Scientist: The target is a cupin domain-containing protein, with this sequence: MSSHPHLVHEPTLPWTEVTQGPRVSYRRKQLGAAAKGQKLGCSLMELAPGKHAFPLHFHLANEEAYFILSGTGCVRLGDTSLPVKAGDYVALPIGPTGAHQLVNDGTETLRYLAFSTMVEPDVMVYPDSKKVCVTAGSAPGGDKAARTLYTVLPLSAEVDYWSGEER

The starting minibinder is: SQFSRLSREQLVEAIDQVERYQAFSAENGDPDDDDDPKSPNSVDGQLARSLLPRLQQALRDFDAQ

Co-folded model of the target and the binder:
């Protein structure tokens, strides 16, 4: 047990495990929440070989970052892809230059810290699947009980040039 | 609407996020590039034509209550 509410020893925390389809699988410890952090999110993340946690995306309000603890991977970042290894820090600013997806394309567990500002509302954009998500009430990854909006909408322009002109 | 649960302040902030991004991107645009905000198929163009009007309409609806 932690001897202080703002200090947490990560081995004492349980993993939350998520699987969605064949390529999304990760486990996470929300260190920031466990230590009662408010504006700065931090999670300990692990990806098995061949897996990723999230689709390629960027935020309009929240800056993120990764710090690689062990293993190797590939980060899609903006319009490029880069290998990553232990000791690498990856800044993920708002906007399309910070669009990102981290993939474990290696043979060992990829272990990293994921940081985020905790701002709401936030508009998240998914370039690969041409959709957008609007969240409010709590930041993405924040307290679900406080969430007042989490809605995913298609970006309609690819299917119909004049979509969004119905006003 | 999908946005009816937003407060006025949340609507204004979401609109501002999209508008700031579009204004910033437009300064460096190439109309023939899919990433160009003037292209109808770019992410910026899709935000301008899809999400932003829906948020703006939700704000107008909020103010008409």

All structures, and every verdict on whether a swap helps binding, are computed rather than measured.

What does Asp44Asn do in the binder's second helix?

Colleague: Predicted binding is improved, so this mutant becomes the parent for subsequent swaps. Neither side chain holds a steady target contact, though binder Pro31 now meets target Pro96. Removing a negative charge may help, but the contacts leave the reason unclear.

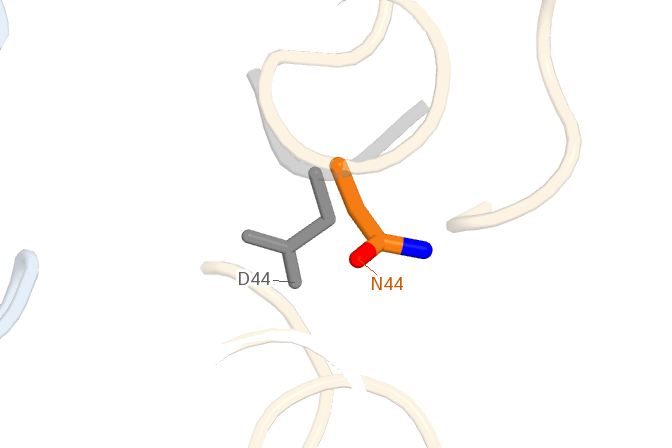
Asp44Asn, old side chain gray and new orange, with no target residue (blue in other close-ups) near enough to draw. Each close-up shows one of several predicted models, with close polar atoms joined by dashes; the text follows the consensus of the predictions, so the two can differ.

Scientist: And Arg5Lys, in the binder's opening loop?

Colleague: Predicted binding is essentially unchanged, and the parent stays. Both positively charged side chains only graze target Thr148.

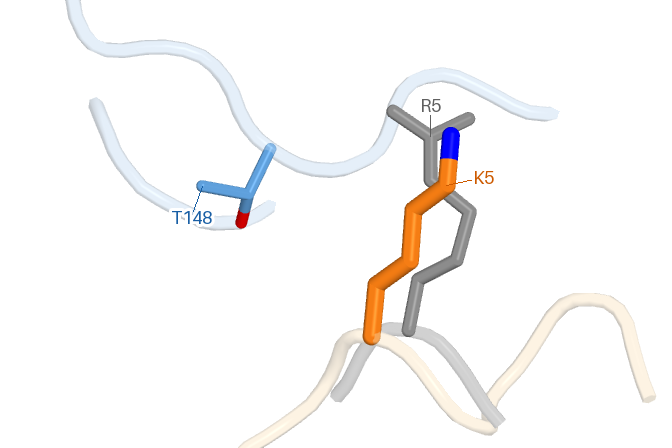
Arg5Lys beside target Thr148.

Scientist: What about Leu6Tyr/Leu47Phe, in that loop and the second helix?

Colleague: This mutant comes out far behind in the prediction. In the parent, Leu6 rests against target Leu149 and Leu47 against target Leu155; the mutant cannot be placed reliably. The aromatic rings may be too bulky, though neither swap can be blamed alone.

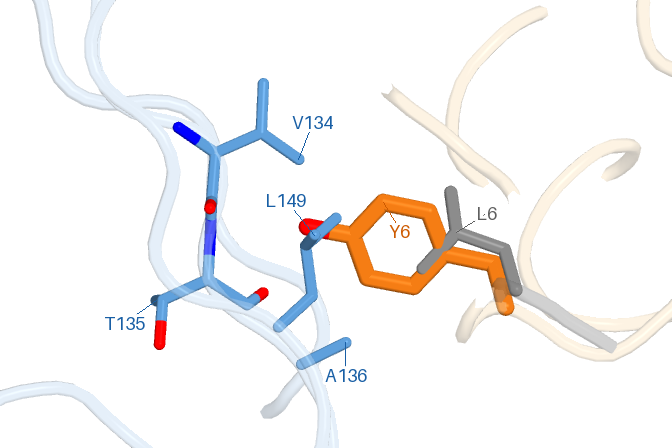
Leu6Tyr laid onto the parent's pose, near target Val134, Ala136 and Leu149.

Scientist: How does Gln2Phe/Gln17Met fare, in the opening loop and first helix?

Colleague: It is expected to be a much weaker binder, with no dependable binding arrangement. The parent's Gln2 only brushes the target, but Gln17 lies against target Leu60 and Ala61 and hydrogen-bonds to the backbone of target Pro121 and Val123. Methionine lacks the amide for those bonds, a plausible cause that this pair doesn't isolate.

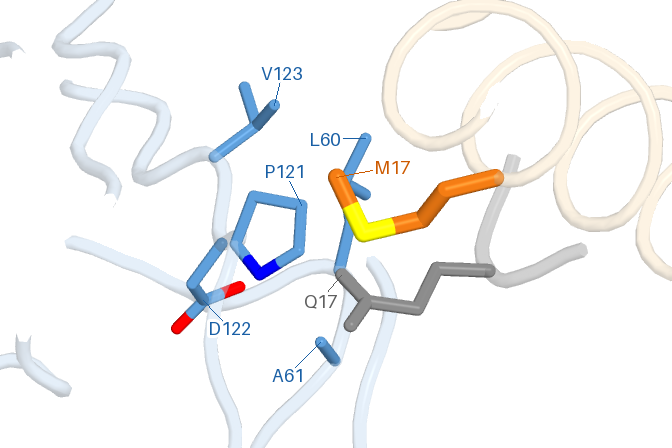
Gln17Met among target Leu60, Ala61, Pro121 and Val123.

Scientist: What happens with Gln10Glu, in the first helix?

Colleague: Predicted binding is sharply reduced. Binder Gln10 hydrogen-bonds to target Glu120 and touches target Pro121, whereas the mutant's placement is uncertain. Glutamate has a similar shape, but probably replaces a hydrogen-bond donor with charge repulsion.

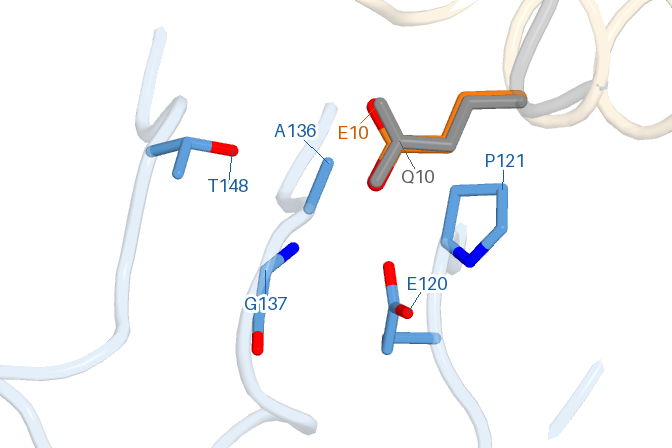
Gln10Glu laid onto the parent's pose, near target Glu120 and Pro121.

Scientist: And Gln17Ile on its own?

Colleague: It falls far behind in the prediction, and no convincing complex emerges. Isoleucine's branched, nonpolar side chain cannot reproduce glutamine's hydrogen bonds to the target backbone, which suggests that those bonds help anchor the first helix.

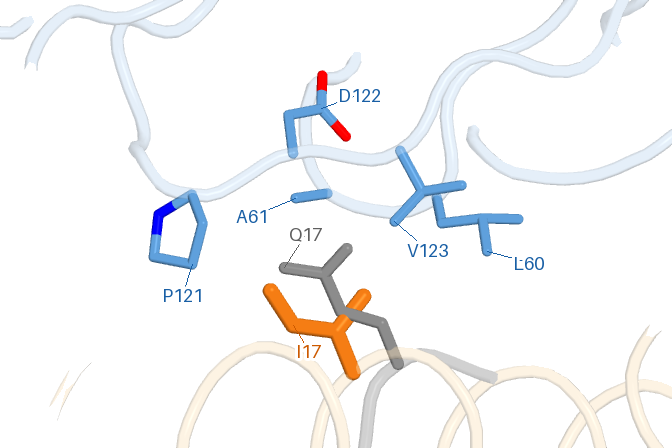
Gln17Ile with target Leu60, Ala61, Pro121 and Val123.

Scientist: What does Gln2Ile do?

Colleague: The prediction puts it about level with the parent, which is kept. Where glutamine skims target Leu149, Thr151 and Leu153, isoleucine settles against the first two. Binder Phe24 also reaches target Thr97, yet the added packing brings no clear benefit.

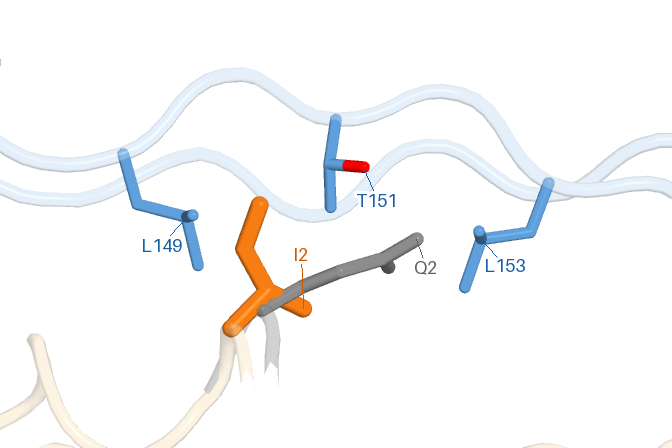
Gln2Ile beside target Leu149, Thr151 and Leu153.

Scientist: And Gln2Glu at the same position?

Colleague: Predicted binding is reduced. Glutamate loses even glutamine's light contacts, although binder Leu51 picks up target Val132. A negative charge may be unwelcome by this partly hydrophobic strand, with target Glu158 nearby.

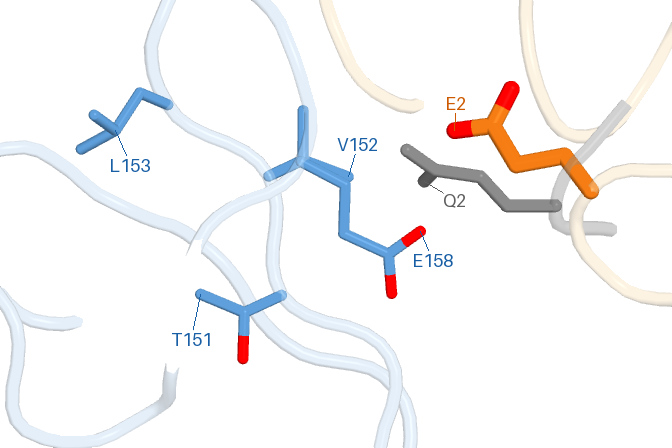
Gln2Glu with target Thr151, Leu153 and Glu158.

Scientist: How about Gln17Leu/Gln46Ser, one swap in each helix?

Colleague: This mutant is expected to be a weaker binder. Its Leu17 still meets target Leu60 and Ala61 but lacks the backbone hydrogen bonds, while position 46 trades target Leu155 for Ala157. The missing bonds would fit the other Gln17 mutants, though the serine may contribute.

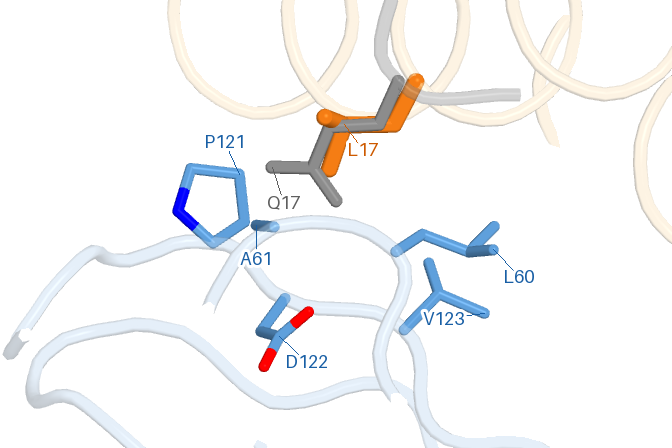
Gln17Leu among target Leu60, Ala61, Pro121 and Val123.

Scientist: What comes of Glu13Gln/Ala14Leu, in the first helix?

Colleague: It comes out ahead in the prediction and becomes the parent. Binder position 13 stays against target Pro121 while shedding its charge. Binder Ala14 hardly reaches target Pro121 and Val123, whereas leucine nestles against target Pro121 and Val134. Binder Pro31 loses target Pro96. Fuller hydrophobic packing or less repulsion near target Glu120 could explain the gain, but the swaps share the credit.

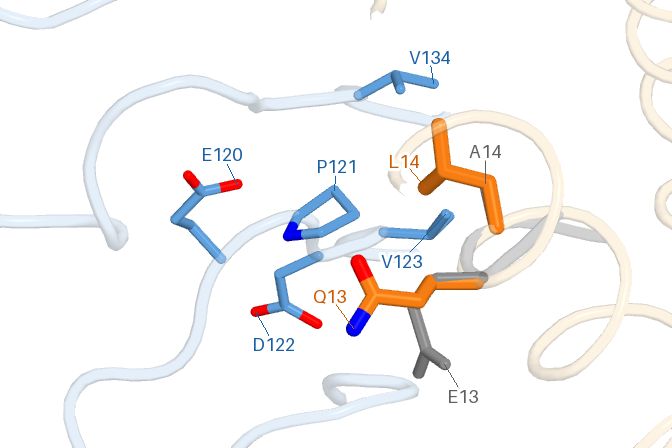
Glu13Gln/Ala14Leu with target Glu120, Pro121, Val123 and Val134.

Scientist: What if that is followed by Gln13Asn?

Colleague: Predicted binding is about the same, so Gln13 stays. The shorter amide still touches target Pro121. Elsewhere, binder Arg54 gains target Leu153, and binder Gln17 loses target Ala61.

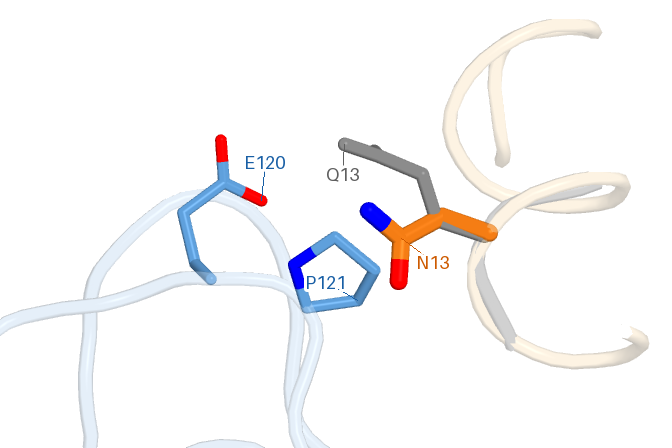
Gln13Asn beside target Glu120 and Pro121.

Scientist: And Leu6Ile, back in the opening loop?

Colleague: It roughly ties with the parent in the prediction and isn't kept. Either isomer leans on target Leu149, so this spot seems to tolerate a modest change of shape.

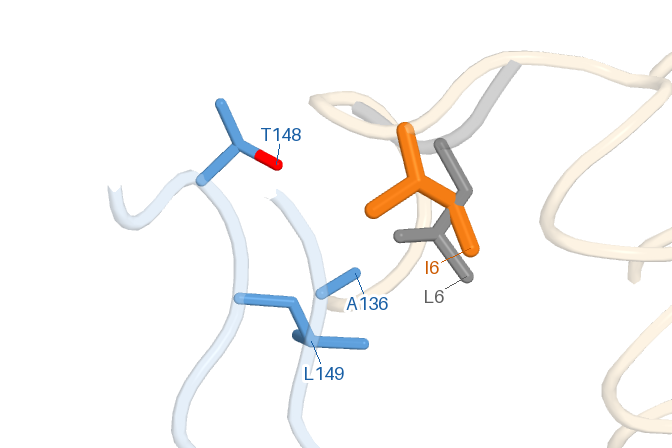
Leu6Ile near target Ala136, Thr148 and Leu149.

Scientist: What about Asn41Val, in the loop between the helices?

Colleague: Expected binding is effectively unchanged, and the parent stands. Asparagine has no lasting target contact, and valine merely grazes target Pro96, which binder Pro40 now also meets.

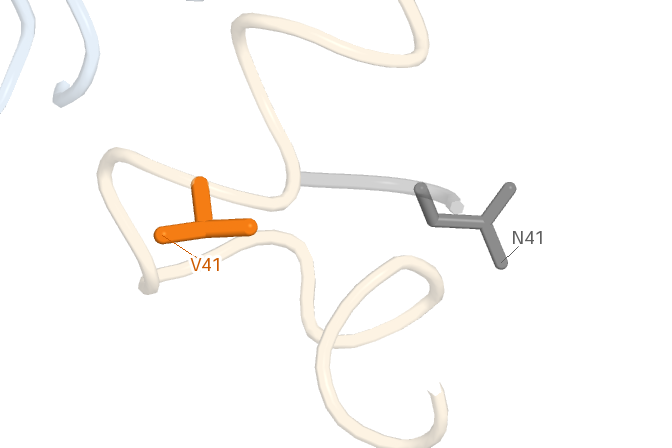
Asn41Val, with the old binder laid onto the new pose and no target residue near enough to draw.

Scientist: How does Gln46Arg do?

Colleague: It is predicted to bind about as well as the parent, so glutamine remains. Arginine keeps the contact with target Leu155 and adds target Lys130, where repulsion between positive charges may offset the extra packing. Target Leu155 also gains binder Ser50 and loses binder Val43.

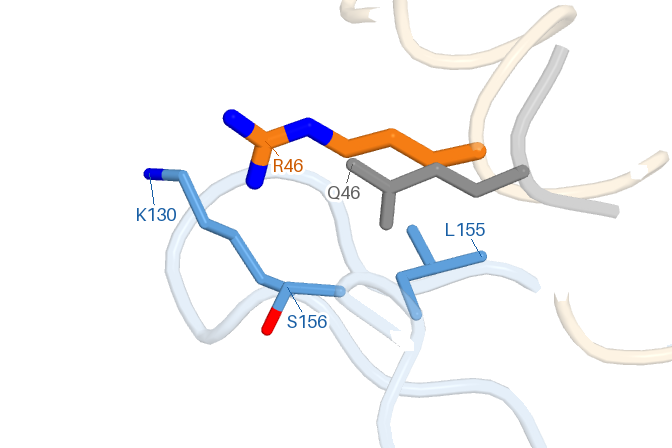
Gln46Arg with target Lys130, Leu155 and Ser156.

Scientist: And Phe24Trp, in the first helix?

Colleague: Predicted binding is greatly improved, making this the new parent. Phenylalanine sits on target Pro96, while tryptophan's larger ring system covers both Pro96 and Thr97. Binder Leu14, Pro37 and Asn44 gain contacts with target Asp122, Asp79 and Phe58, respectively, although binder Val43 leaves target Leu155. The broader ring probably seats the binder better against this target loop.

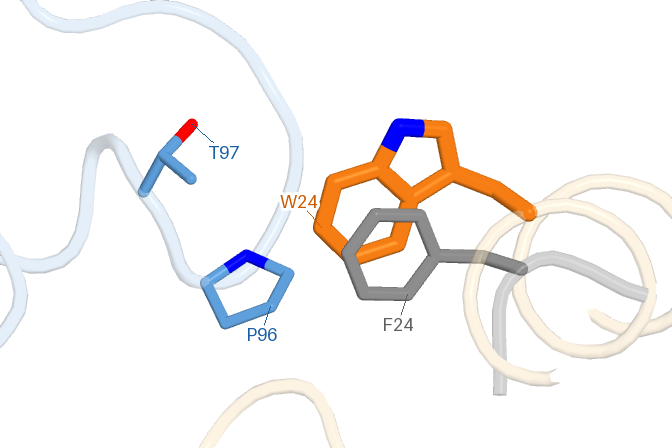
Phe24Trp beside target Pro96 and Thr97.

Scientist: What does Tyr21His do, a helical turn away?

Colleague: The mutant is expected to be a far weaker binder. Histidine touches target Phe58, Leu60 and Pro96, as tyrosine does, but binder Asn44 loses target Pro127, and binder Leu47 loses target Lys130 and Lys131. A smaller, more polar ring may fill this hydrophobic patch poorly and shift the second helix.

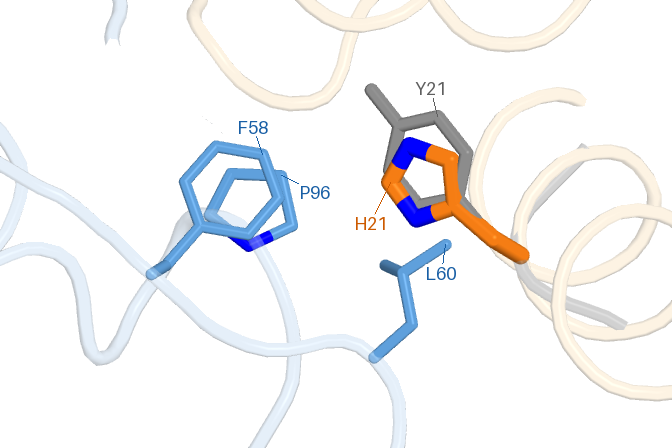
Tyr21His among target Phe58, Leu60 and Pro96.

Scientist: Which design is best overall?

Colleague: The one carrying Glu13Gln/Ala14Leu/Phe24Trp/Asp44Asn. It comes out far ahead of the starting design in the prediction, with a confidently modelled interface.

Its sequence is: SQFSRLSREQLVQLIDQVERYQAWSAENGDPDDDDDPKSPNSVNGQLARSLLPRLQQALRDFDAQ

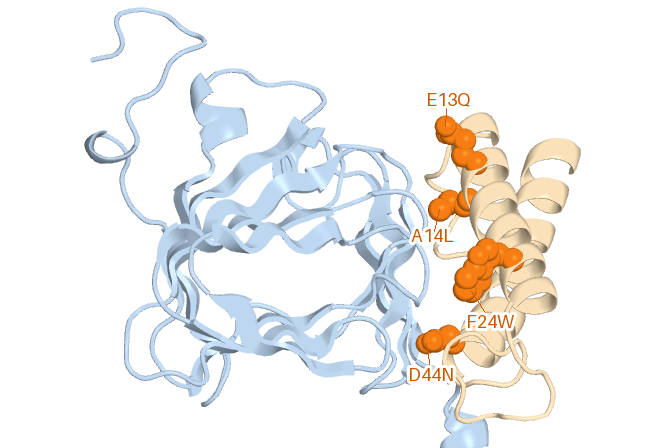
The final complex, target pale blue and binder pale orange, with side chains that differ from the start as orange spheres.

Scientist: So what does this target want from a binder?

Colleague: The predictions favor a first helix that combines hydrogen bonding with broad hydrophobic packing. That means glutamine at position 10 for target Glu120, and at 17 for the backbone of target Pro121 and Val123. Large aromatics suit the neighboring surface: tyrosine at 21 against target Phe58, Leu60 and Pro96, and tryptophan at 24 over target Pro96 and Thr97. Binder Gln13 and Leu14 are favored as a pair around target Pro121.

Beyond that helix, they favor neutral asparagine at 44, and keeping aliphatic side chains at 6 and 47 against target Leu149 and Leu155. They argue against glutamate at 2 or 10, nonpolar replacements at 17, histidine at 21, and aromatics at 6 and 47 together. Extra contact alone, as at 2 or 46, does not ensure stronger predicted binding.